# Minibinder mutations against a Nocardioides SigE family sigma factor

The target was a SigE family RNA polymerase sigma factor from Nocardioides, possibly a single domain of it.

Target sequence: MARDDAEYVEFVEAVQDRLRRTAYLMTGDWTLAADLTQEALIKVYVAWPKLERKGGLASYARRTVVSAAIDHHRKRARRPEVLVYHHTDHAVGEGDGAGDRADRALVVQALRKVPERQRACIVLRYFEDLSVAETASILKCSEGNVKSQTSHGIAALKRELAALGMPSLTLPMGA

Starting binder: MYEYLKGLPSEEFARVSYKALKESSDKAFELKNKGNPNYEEVLKAYREFREWAFSELLRRARAN

Predicted structure:
């Protein structure tokens, strides 16, 4: 067998939930997040023979999901849907913490008003805790562009959170 | 369409399925942007196909 499909299955099981969360942060829509994640994982399988196995798989999958979210937004009318956490897929009490769930809902609402490239930088830098270099690699842009887009995005996000009456996030927002 | 895809090797199956999914998704949102209610049917078909295709790909990968 030319490609180790068992490794692909293990990879899917290891990353699927995280990728869906990344897609949700980008889009604010759990249904769309599931759509984009499964499409991305099919695309990862297509690329699997060409991927180097040394630390690039998760980065490729994240890039695929983030790019798909950006492309999807570009093709839609500019009427963002605000779908909130009343979905039945609530995290059981040990997921990412109950308090973080409420903050995440407001952050997602504010993020939808931030330009998409800036939103992607924030999501990758602060929610996925990736370096400037890793973020630049995923978005296929310069590190300077990541720094600039992140700075502008955080300023926009702070303004939108202030409009919602939310105090500062616990993340290092432009410190 | 499903019978054709089932006959493909897994790498080709994944490639053809991904292309079809992208085309269906793009069509659905094109219709939605025009206000054409048929977008709902296209989205439903897209999601059913996506779930089948991803499940089939995983089934094949586990069998190998």

All structures and effects on binding were computed, and none was tested by experiment.

1. Ala14→Lys in the binder ranked far lower than the starting design. Ala14, on helix 2, had rested against target Tyr45, and the variant could not be placed reliably on the target. A long, charged side chain probably did not fit where a methyl group had sat.

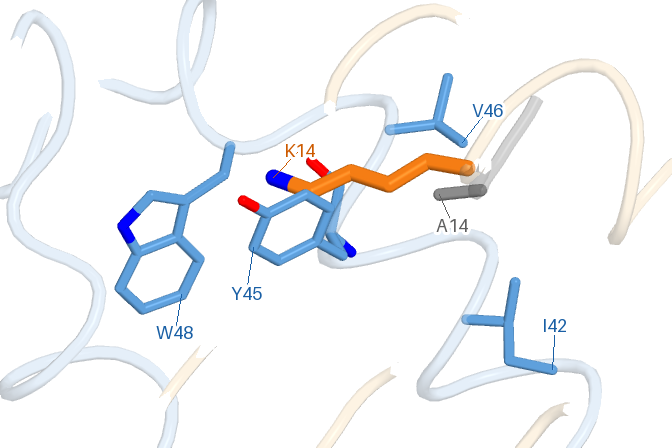
Ala14→Lys laid onto the earlier pose near target Ile42, Tyr45 and Val46, with the old side chain gray, the new one orange and target residues blue. Here and below, any dashes link polar atoms that lie close in one sampled model; a bond that most other predictions lack is treated as absent in the text.

2. Arg47→Lys with Leu58→His, both on helix 3, was a large predicted loss. Arg47 had formed a salt bridge with target Asp35, and Leu58 had packed against target Tyr8 and Val12. No dependable complex emerged. Lysine's shorter reach or histidine's polarity could have been responsible, but the two were not separated.

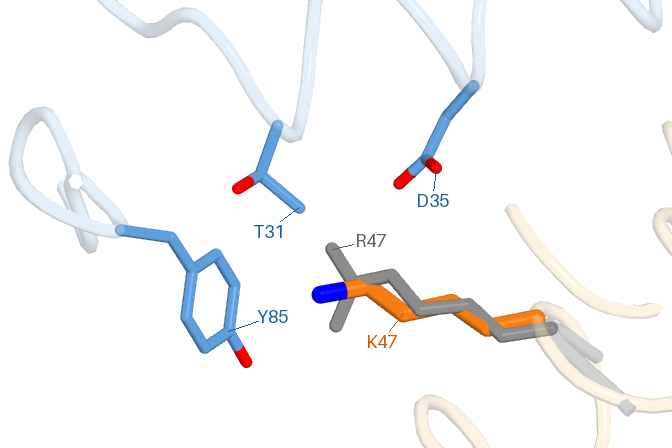
Arg47→Lys beside target Thr31, Asp35 and Tyr85.

3. Leu57→Lys was expected to hurt badly. This helix 3 leucine had lain against target Ile42 and Tyr45, and the variant's binding mode was uncertain. The likely cost was putting a charge on a hydrophobic surface.

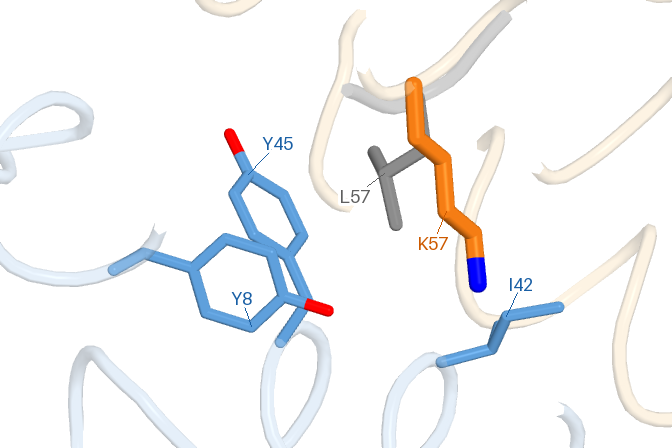
Leu57→Lys laid onto the earlier pose, with target Tyr8, Ile42 and Tyr45.

4. Glu51→Asp, on helix 3, scored below the starting design. The mutation kept the charge and shortened the side chain. Both residues only grazed target Gln38, so the contacts did not explain the loss.

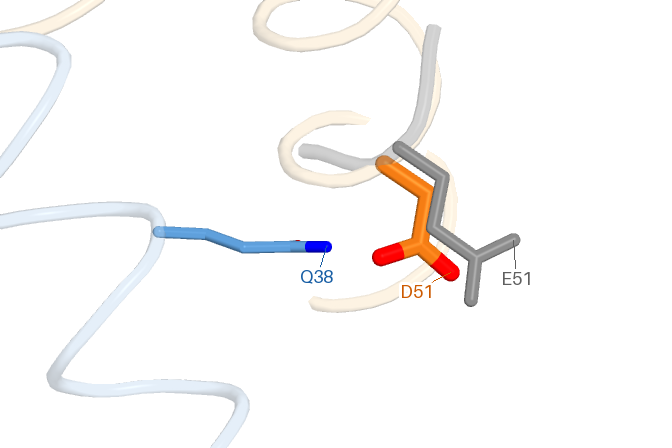
Glu51→Asp near target Gln38.

5. Leu58→Phe ranked about level with the starting design and was not kept. Leucine had touched target Tyr8 and Val12, whereas the ring met Val9, Val12 and Glu13. Elsewhere, binder Phe29 lost contact with target Arg76. The site seemed to accept a larger hydrophobic residue without rewarding it.

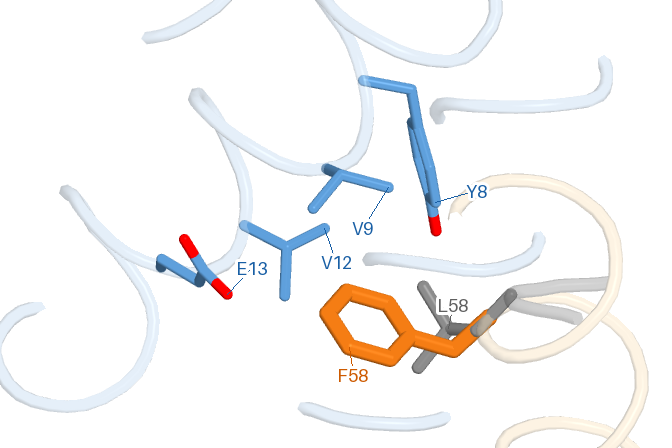
Leu58→Phe among target Tyr8, Val9, Val12 and Glu13.

6. Ala14→Val made the design much less likely to bind, by the model. Alanine's fit against target Tyr45 gave way to an unreliable placement of the binder. Since both lysine and nonpolar valine fared poorly here, lack of room was a likelier explanation than charge alone.

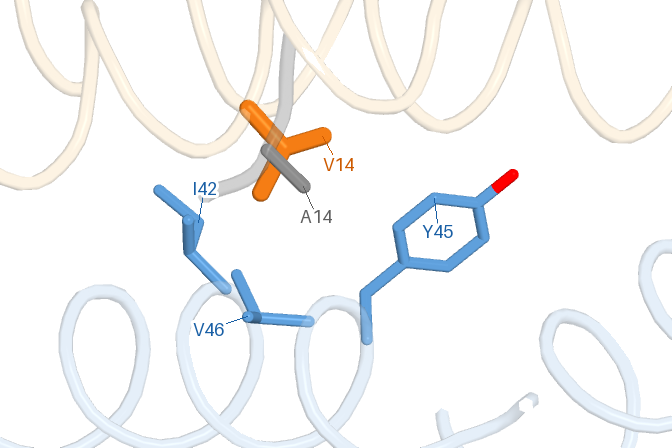
Ala14→Val beside target Ile42, Tyr45 and Val46.

7. Leu21→Arg with Glu51→Gln ranked far lower. Leu21, on helix 2, had leaned on target Glu39, while Glu51 had hardly reached target Gln38. Arginine could in principle pair with that glutamate, but the model gave no trustworthy arrangement, and neither mutation could be blamed alone.

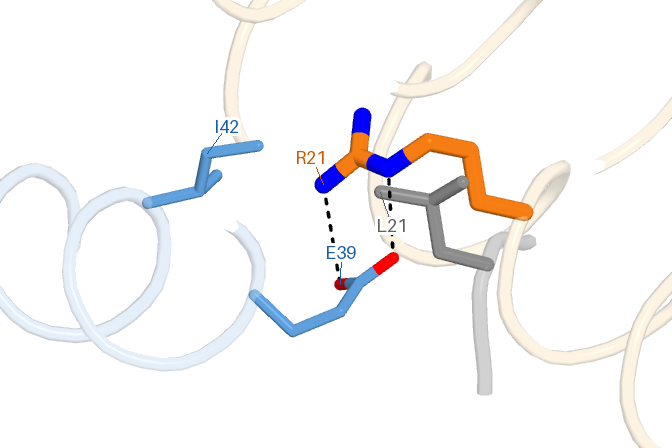
Leu21→Arg near target Glu39 and Ile42.

8. Leu21→Thr with Arg50→Asp scored far below the starting design. Arg50, on helix 3, had made a salt bridge to target Asp35 and a hydrogen bond to target Gln38. Aspartate lost both and put a negative charge beside Asp35, while threonine barely reached target Glu39. Repulsion was a plausible cause, though the reduced packing may also have contributed.

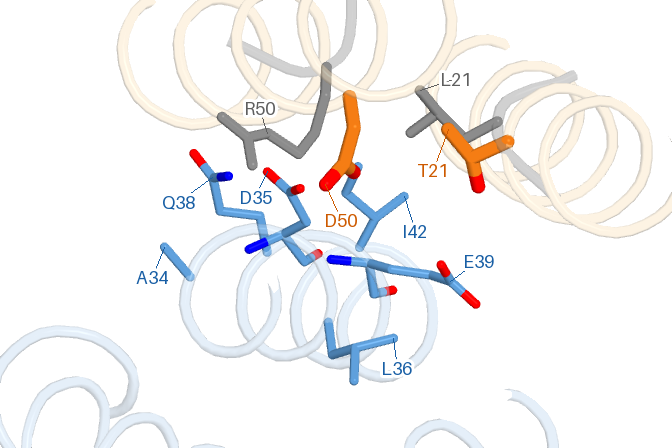
Arg50→Asp and Leu21→Thr with target Asp35, Gln38, Glu39 and Ile42.

9. Phe29→Thr with Phe54→Val was a predicted loss. On helix 2, Thr29 kept the contact with target Arg76 and added Lys75. On helix 3, Val54 still met target Gln38 and Ile42 but no longer reached Leu41. Binder Leu21 also lost its packing against target Glu39. Thinner hydrophobic coverage may have mattered, although neither mutation was isolated.

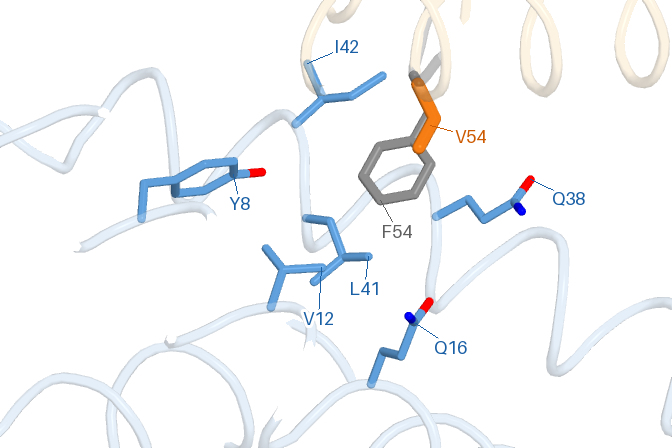
Phe54→Val near target Gln38, Leu41 and Ile42.

10. Glu11→Met ranked higher and replaced the starting design as the running best. The helix 2 glutamate had only brushed target Tyr45 and Pro49, whereas methionine packed against both and against Val46. A flexible, nonpolar side chain probably suited this patch better than a carboxylate. The gain came even though binder Leu58 lost contact with target Tyr8.

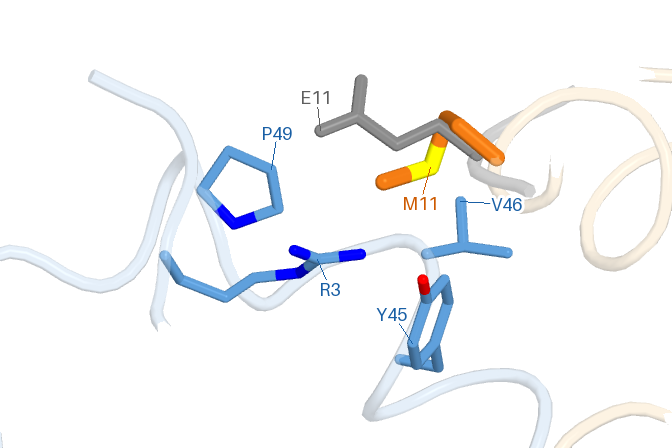
Glu11→Met beside target Tyr45, Val46 and Pro49.

11. Met11→Leu with Arg50→Asp was a large predicted loss against the new running best. The mutations replaced the methionine on target Tyr45, Val46 and Pro49 and the arginine bonded to target Asp35 and Gln38, and no convincing complex resulted. Its recurrence from variant 8 made the charge reversal the main suspect, leaving leucine's own effect unknown.

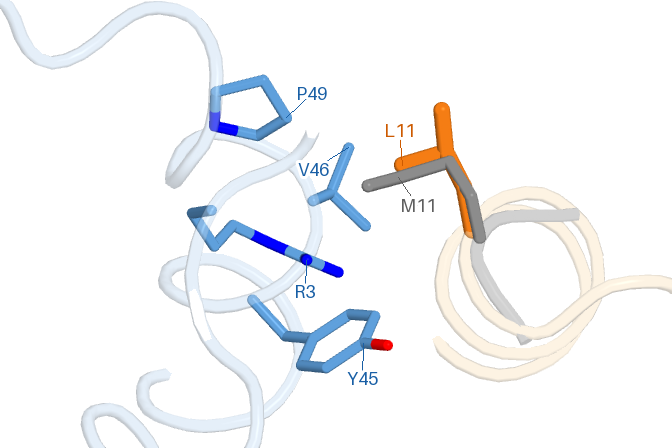
Met11→Leu laid onto the earlier pose, with target Tyr45, Val46 and Pro49.

12. Ser10→Thr with Phe29→Ile scored above the running best, and both were carried forward alongside Met11. Thr10, on helix 2, touched target Tyr45 as serine had. Phe29 had by then been contacting target His72 and Arg76, whereas isoleucine lay against His72 and Lys75. Binder Leu57 also gained contact with target Tyr8. The branched side chains may have fitted more snugly, but the credit belonged to the pair.

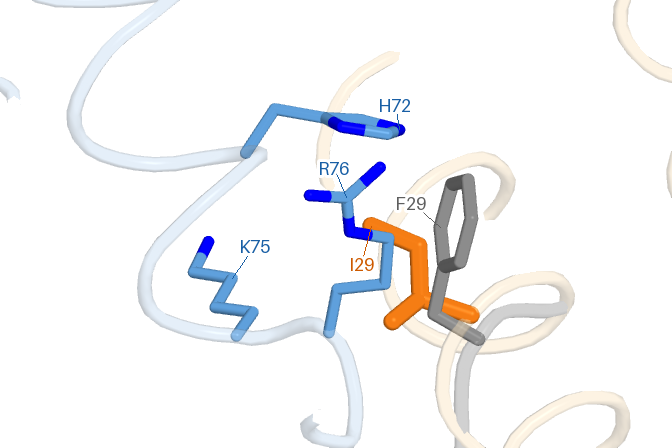
Phe29→Ile among target His72, Lys75 and Arg76.

13. Phe54→Thr was expected to hurt. The ring had covered target Gln38, Leu41 and Ile42, while threonine made only glancing contact with Gln38 and Ile42. In line with variant 9, this suggested that a small side chain could not span the gap to the target helix.

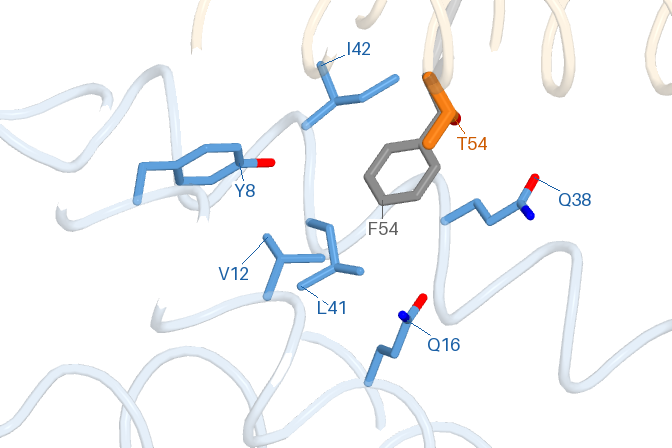
Phe54→Thr beside target Gln38, Leu41 and Ile42.

14. Ala53→Glu with Phe54→Trp ranked far below the running best. On helix 3, Ala53 had sat just within reach of target Ile42, which Phe54 also covered. The variant's position on the target was unresolved. A charge near that hydrophobic residue, an oversized ring, or both could have disrupted the fit.

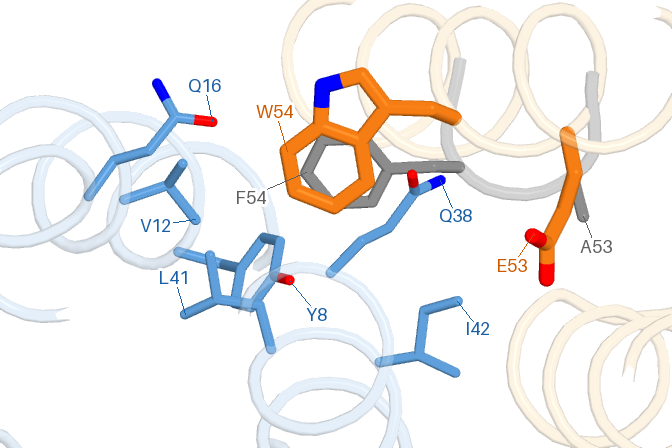
Phe54→Trp and Ala53→Glu near target Gln38, Leu41 and Ile42.

15. Arg15→Glu left the ranking essentially unchanged and was not adopted. Either side chain on helix 2 rested against target Val46, suggesting that the contact relied on the aliphatic stem more than on the charge.

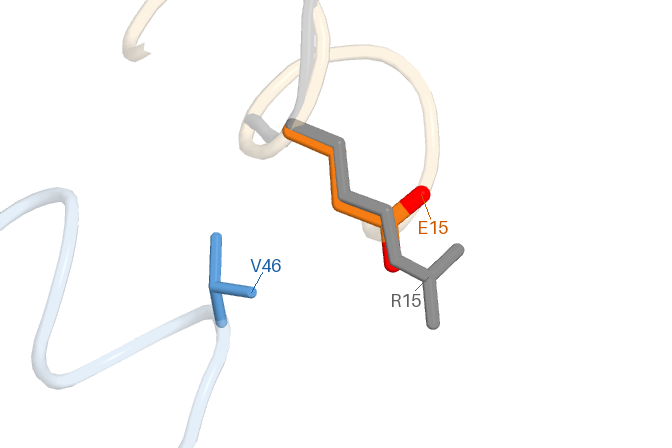
Arg15→Glu next to target Val46.

16. Arg15→Glu with Lys22→Arg scored about even with the running best, which was retained. Glu15 again preserved the contact with target Val46. On the same helix, Lys22 had scarcely touched target Glu39, while arginine formed a salt bridge with it but also approached target Lys75. The attraction and repulsion may have cancelled.

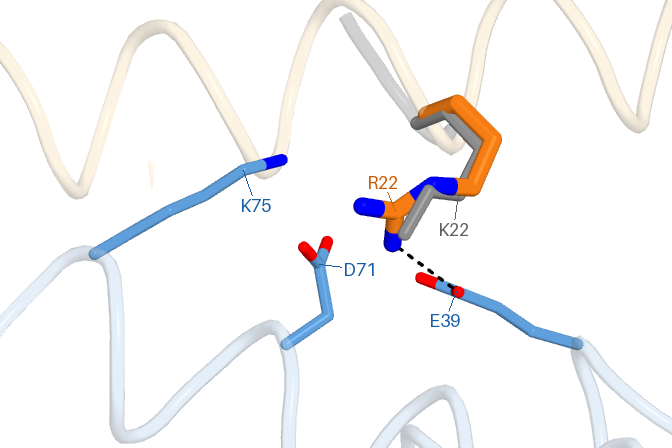
Lys22→Arg with target Glu39, Asp71 and Lys75.

The best design overall was variant 12, which carried Ser10→Thr, Glu11→Met and Phe29→Ile. It ranked higher than the start, and its interface was predicted with confidence.

Final binder: MYEYLKGLPTMEFARVSYKALKESSDKAIELKNKGNPNYEEVLKAYREFREWAFSELLRRARAN

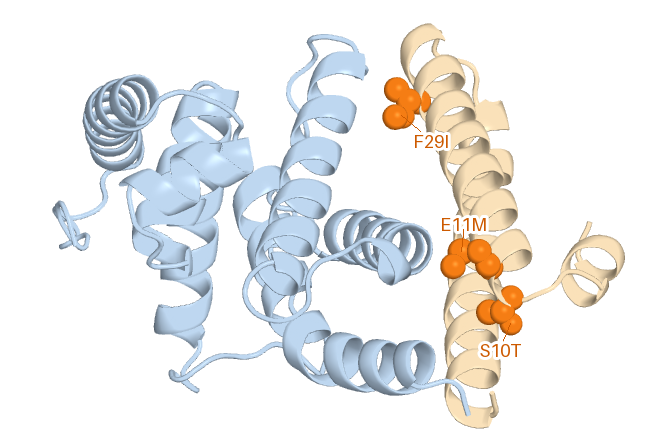
The final complex, with the target pale blue, the binder pale orange and side chains that differ from the start as orange spheres.

The predictions favored a binder that covered the target's Leu41, Ile42, Tyr45, Val46 and Pro49 with nonpolar side chains of suitable size: methionine at binder position 11, a small alanine at 14, phenylalanine at 54 and leucine at 57. Binder position 58 accepted leucine or phenylalanine against target Val12. Thr10 and Ile29 were favored together, the latter lying against target His72 and Lys75.

At the target's acidic Asp35 and Glu39, the preferred design kept binder Arg47 and Arg50 paired with the aspartate and Leu21 against the glutamate, though these were only ever changed alongside other positions. Binder Tyr18, Asp26, Asn33, Tyr46, Ala61 and Arg62 also made modelled contacts but were never varied, while position 15 tolerated either charge. The predictions argued against added bulk at binder position 14, lysine at 57, a small residue at 54, aspartate at 51 and, less directly, a negative charge facing target Asp35.